# Interface edits in a minibinder against a DUF2541 family protein

Target, a DUF2541 family protein from Xanthomonadales: MNLKLSSLLATAVFAGALMVPSTSHADAERLLGSTRLAKVENDTDVIRFGKCRRGINAVQLRIERGQVEVEKLWVRYARGGVEYLPVADHIREGSHSRWIDLRGGERCVKAIGIIGDTELSLDQARVEVWGR

Starting minibinder: PSAAAIAEAMARFDRVWRRYDRLNGGSDDDDDYDDDDADAVSGGGSPATRELIREMNRAIFEIIRLLDS

Co-folded model of the target and the binder:
Amino acid sequence: MNLKLSSLLATAVFAGALMVPSTSHADAERLLGSTRLAKVENDTDVIRFGKCRRGINAVQLRIERGQVEVEKLWVRYARGGVEYLPVADHIREGSHSRWIDLRGGERCVKAIGIIGDTELSLDQARVEVWGR
Amino acid sequence: PSAAAIAEAMARFDRVWRRYDRLNGGSDDDDDYDDDDADAVSGGGSPATRELIREMNRAIFEIIRLLDS
């Protein structure tokens, strides 16, 4: 009796083989900047970039230290204009926001304003702004 | 809410932003220059910087109010 073949079929069950298709280079994520937020009660923390960050369709906040309660975001573009983003999120240490789409396609981002509360952290929150 | 009122509130934000940007070493920097987190700056600066941030905050809330009404 040659039953050796039966044990090889167990792997085929996982072969939904769904992994391969469109793993193309679709999300070129890059760090736009990082800084420590000022702990000022119920004020807006502004993250200003020295040069605008070009080619950005969406942004994400990642919190390395502390925590941030985000009530609203705004984005300032290099050519003037500000975009209000109705985002409400509580981002804990080591976590991140969802990706937040920017209107109007790829824009050159000059600054991001965080309207919220960072007073609950024992230390100044350290935030990274990522773009794609 | 009228388009003129929104445009005026956005213009107020832009005026305050230009003062804030100048105070933080900004000038006419149209170049696409991605020197990362070395040039990112957050609040917590001088009292003048904090006042400008408060002014921008007020302008943003006015814009939000106009959009929500």

All structures were predicted by computation, and each outcome was calculated from the modelled interface rather than measured.

## The binder's loop and second helix

The binder mutant A40→Y/V41→S/S42→V left predicted binding about the same and was not kept. Y40 retained alanine's contacts with target G33 and F49, reached target I47 and hydrogen-bonded to target S34. S41 preserved the main-chain hydrogen bond to target R48, while V42 stayed against target T35 but lost L37. Gains and losses may have cancelled.

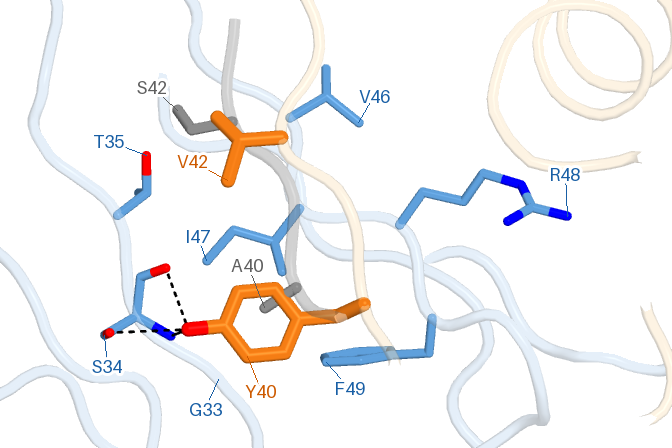
Binder A40→Y/S42→V near target G33, S34, T35 and F49, with old side chains in gray, new ones in orange and target residues in blue. These views use one predicted model apiece and draw its polar contacts as dashes; the text goes by what most predictions agree on, which may be fewer bonds.

G25→N/R50→V/I64→L was predicted to impair binding and was dropped. Binder I64 had rested against target K72 and Y84, whereas G25 and R50 had only grazed target R48 and V40, respectively. The mutant could not be placed reliably on the target, so no single edit could be blamed.

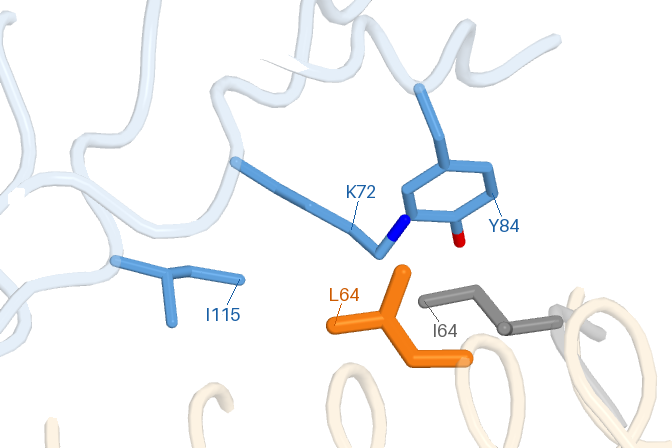
Binder I64→L beside target K72, Y84 and I115.

G43→D was predicted to improve binding and became the running best. Glycine's main-chain hydrogen bond to target V46 gave way to a glancing contact, but binder S42 now bonded to that backbone, and binder V41 settled against target R48. Aspartate is less flexible than glycine and may have helped by repositioning its neighbours.

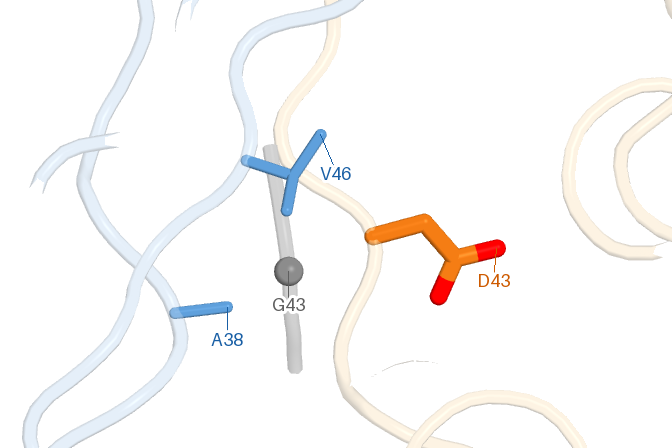
Binder G43→D near target A38 and V46.

With D39→V, predicted binding was essentially unchanged, and aspartate was retained. Binder D39 had only brushed target R48, G50 and R53, whereas valine lay against target L31 and G33. Binder D37 gained a salt bridge to target R30, but binder V41 lost its hydrogen bond and packing with target R48, suggesting an even trade.

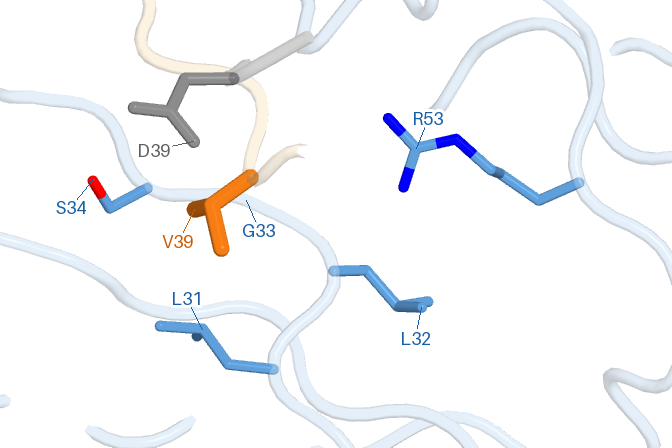
Binder D39→V near target L31, G33 and R53.

V41→Y gave stronger predicted binding and joined G43→D in the running best. Like valine, tyrosine lay against target R48 and shared a main-chain hydrogen bond with it. New backbone-mediated bonds linked binder D37 and D39 to target R53, and binder S42 to target A38. An aromatic ring suits arginine's flat guanidinium group, and this one may have steadied the surrounding loop.

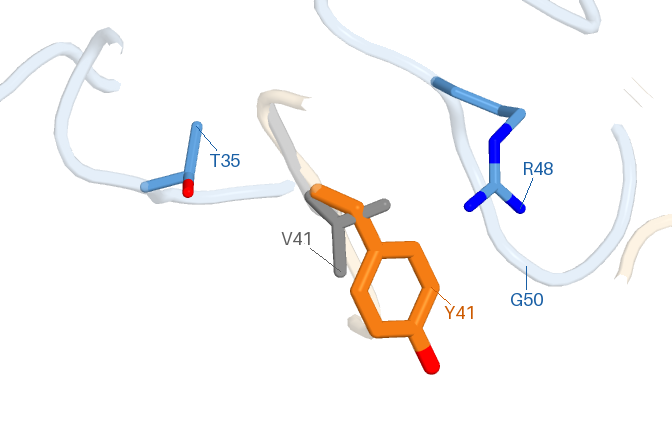
Binder V41→Y beside target T35, R48 and G50.

For D36→E/Y41→W/R50→A, predicted binding was weaker, and the running best stood. W41 lay over target F49 and G50, giving up tyrosine's hold on target R48. Binder position 36 had no lasting contact in either form, and A50 lost a faint one with target V40. The departure from R48 was a plausible cause, although that edit was not isolated.

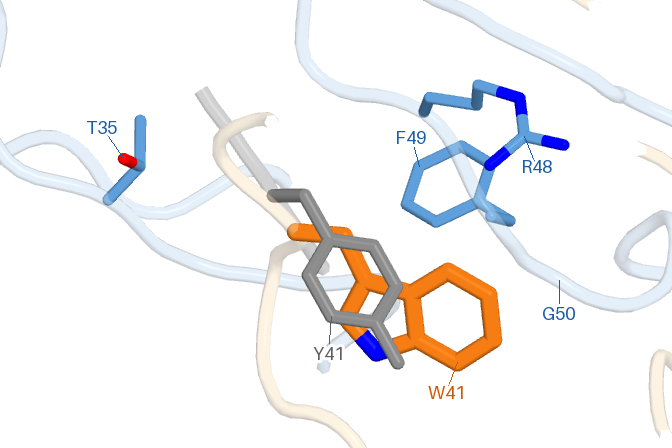
Binder Y41→W near target R48, F49 and G50.

A40→S was predicted to impair binding greatly and was discarded. Serine still met target G33 and F49 and added a hydrogen bond to the backbone of target S34. However, binder Y41 lost its packing against target R48, and binder S42 let go of target L37 and A38. The small polar side chain may have drawn the loop out of position.

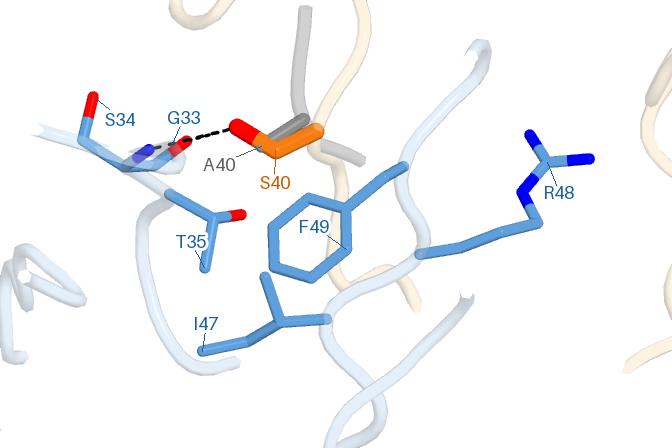
Binder A40→S among target G33, S34 and F49.

After A38→D, predicted binding was much weaker, so alanine stayed. Binder A38 had skimmed target L32, G33, S34 and R53, while aspartate lay against target K51. These contacts did not explain so large a loss, though another charge in an already acidic loop might have disfavoured its bound shape.

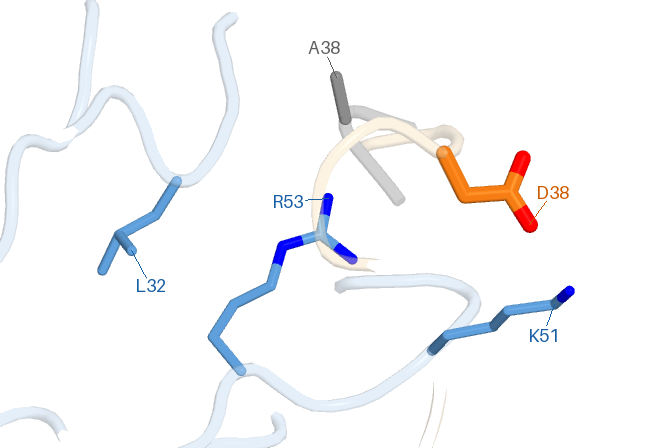
Binder A38→D near target L32, K51 and R53.

## Helix and loop contacts along the target's strands

F13→L, in the binder's first helix, greatly weakened predicted binding and was rejected. Phenylalanine had nestled against target W74, R76 and V82, and the leucine mutant yielded no trustworthy bound arrangement. A flat ring probably complemented the tryptophan and arginine in a way that a smaller, branched side chain could not.

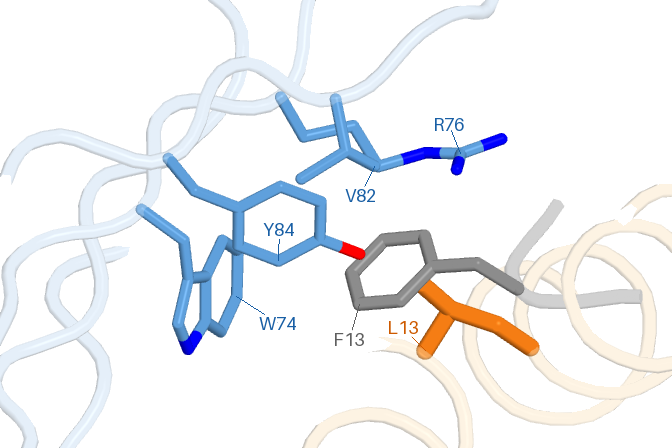
Binder F13→L beside target W74, R76 and V82.

Y41→D/S42→P/I53→L was predicted to impair binding severely and was not kept. The binder shifted: D41 lost tyrosine's grip on target R48, P42 had no stable partner, and L53 only skirted target T44, where isoleucine had packed. The loop's hydrogen bonds to target R53 also disappeared. Removing the ring and introducing proline, which restricts the backbone and cannot donate a hydrogen bond, could both have contributed.

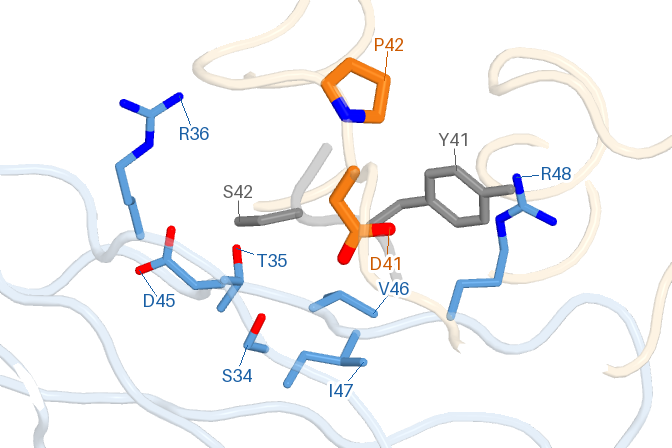
Binder Y41→D/S42→P near target T35, V46 and R48.

D37→N made little difference to predicted binding and was not adopted. Aspartate had touched target K51 and formed a backbone-mediated hydrogen bond with target R53, whereas asparagine made no persistent contact. Those interactions, and the charge at this position, therefore appeared dispensable.

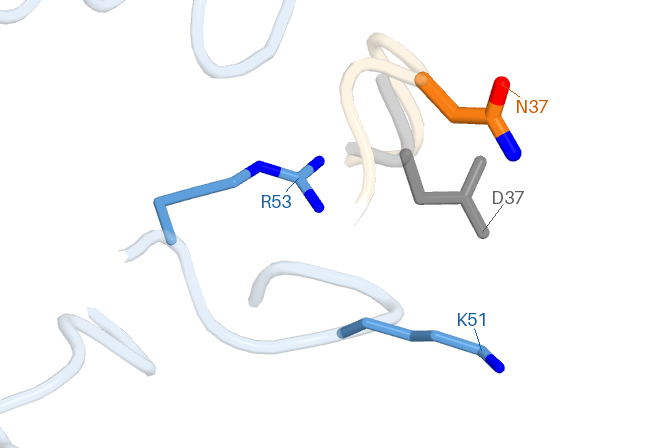
Binder D37→N near target K51 and R53.

With D30→Q/Y33→H/I53→V, predicted binding stayed level with the running best, which was retained. Binder position 30 remained peripheral, H33 met target K51 more loosely than tyrosine had, and V53 preserved the contact with target T44. A new salt bridge from binder D29 to target R76 may have offset any loss.

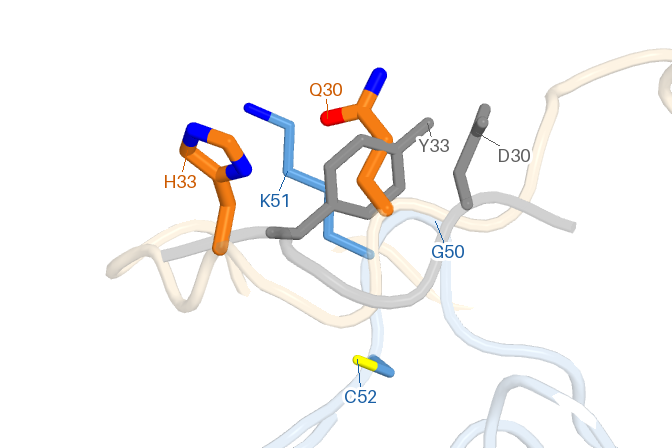
Binder Y33→H/D30→Q near target G50, K51 and C52.

I60→F, in the binder's second helix, had no clear effect on predicted binding and was set aside. The ring kept isoleucine's contact with target W74 and exchanged target V82 for K72, Y84 and I115. This patch seemed to accept a larger hydrophobic residue without rewarding it.

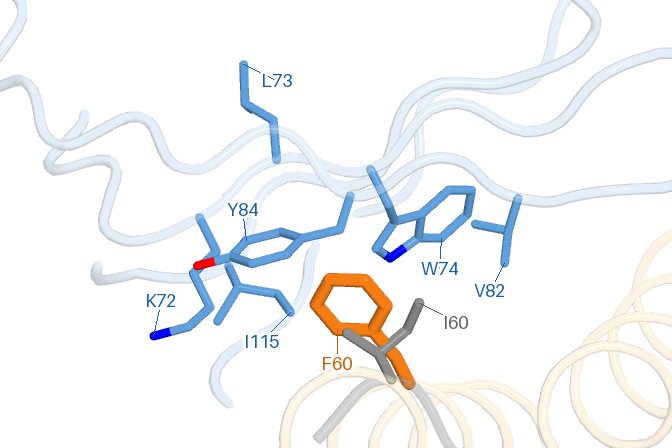
Binder I60→F among target K72, W74, Y84 and I115.

F13→R/D28→N/Y41→F gave far weaker predicted binding and was discarded. No dependable complex emerged. Binder D28 had lacked a steady partner and F41 remained aromatic, so suspicion fell on R13, which would put a positive charge beside target R76. That inference agreed with the leucine mutant, but the edits were not separated.

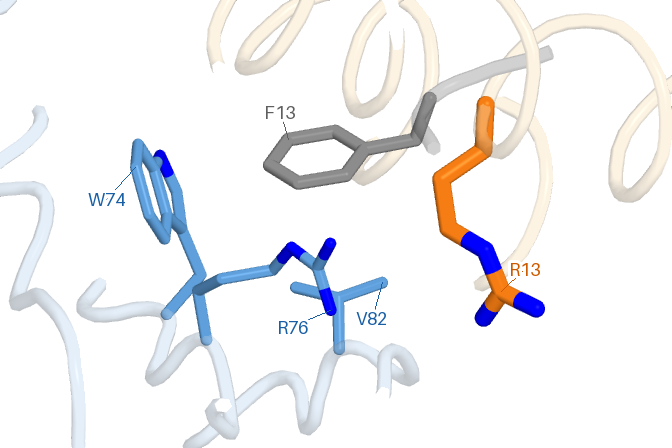
Binder F13→R, laid onto the earlier design's pose, beside target W74, R76 and V82.

R50→F was predicted to impair binding, and arginine was kept. Phenylalanine pressed against target V40, which arginine had scarcely reached, but binder S42 lost contact with target L37 and binder D43 lost a salt bridge to target R48. Closer local packing apparently came at the loop's expense.

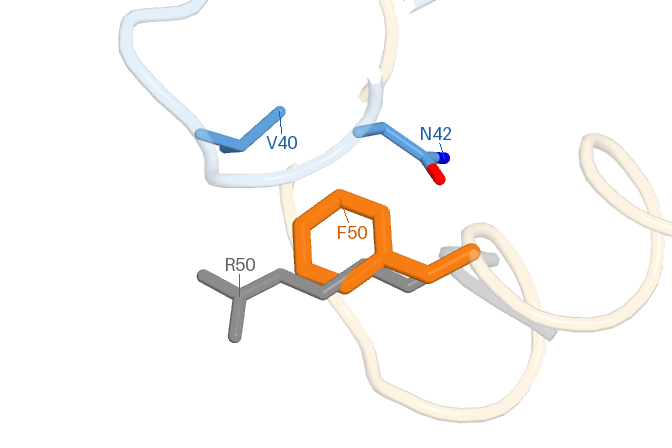
Binder R50→F near target V40 and N42.

## Around target V46 and R48

W17→F/D21→V/N57→T was predicted to improve binding, and all three edits entered the running best. F17 kept tryptophan's contacts with target R76, K110 and A111 while trading target R48 for W74. V21 replaced a salt bridge to target R48 with nonpolar contact, and T57 preserved the hydrogen bond to target T44. Binder Y20 and M56 also settled against target R48 and W74, respectively. The helices may have seated more closely, but no edit could be credited alone.

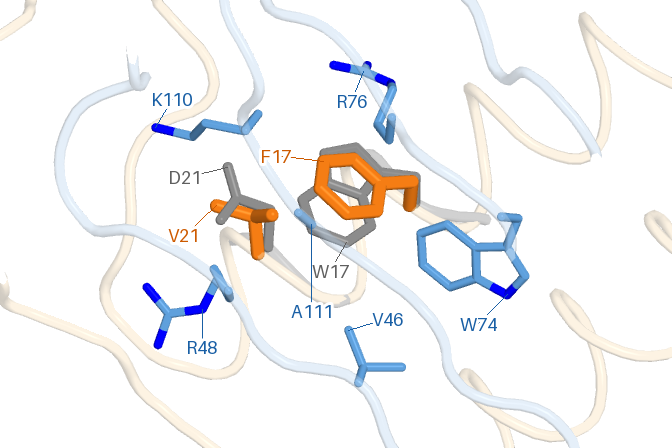
Binder W17→F/D21→V near target R48, W74, R76 and K110.

S42→N left predicted binding much as it was and was not carried forward. Asparagine reproduced serine's contact with target L37 and its hydrogen bond to the backbone of target A38, adding another to that of target V46. Either small polar residue seemed adequate here.

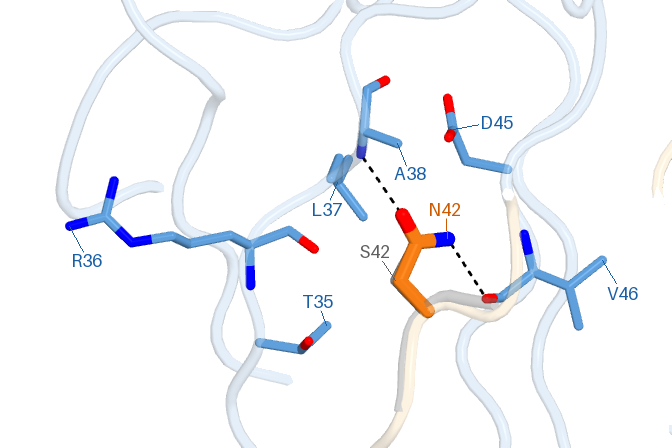
Binder S42→N near target L37, A38 and V46.

## The whole interface

The best design overall carried W17→F/D21→V/V41→Y/G43→D/N57→T, and its predicted binding was far stronger than that of the starting minibinder.

Final sequence: PSAAAIAEAMARFDRVFRRYVRLNGGSDDDDDYDDDDADAYSDGGSPATRELIREMTRAIFEIIRLLDS

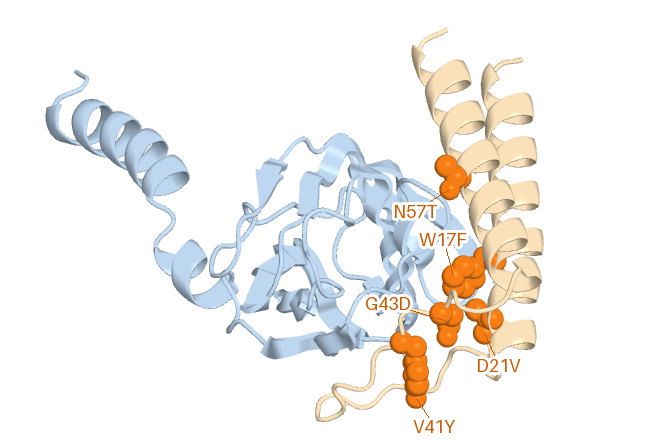
The final complex, with the target in pale blue, the binder in pale orange and side chains that differ from the start as orange spheres.

The predictions favoured hydrophobic helix faces laid across the target's strands. In the binder's first helix, position 13 appeared to need an aromatic ring against target W74, R76 and V82. Binder F17, V21 and T57 were favoured as a set, with threonine hydrogen-bonding to target T44. Binder I60, F61 and I64 covered the patch around target K72, Y84 and I115, where extra bulk at position 60 brought no gain.

In the binder's loop, the models preferred alanine at 38, alanine over serine at 40, tyrosine at 41 against target R48, and aspartate at 43, which formed a salt bridge with the same arginine in the final model. Serine or asparagine suited position 42. The acidic stretch faced several basic target residues, yet the charges at binder 37 and 39 were individually expendable.

The predictions argued against replacing binder F13 with leucine or arginine, adding an acid at 38, or placing phenylalanine at 50. More tentatively, because they came with other edits, tryptophan or aspartate at 41 and proline at 42 were also disfavoured. New contacts did not improve predicted binding when they cost the loop its hold on target R48.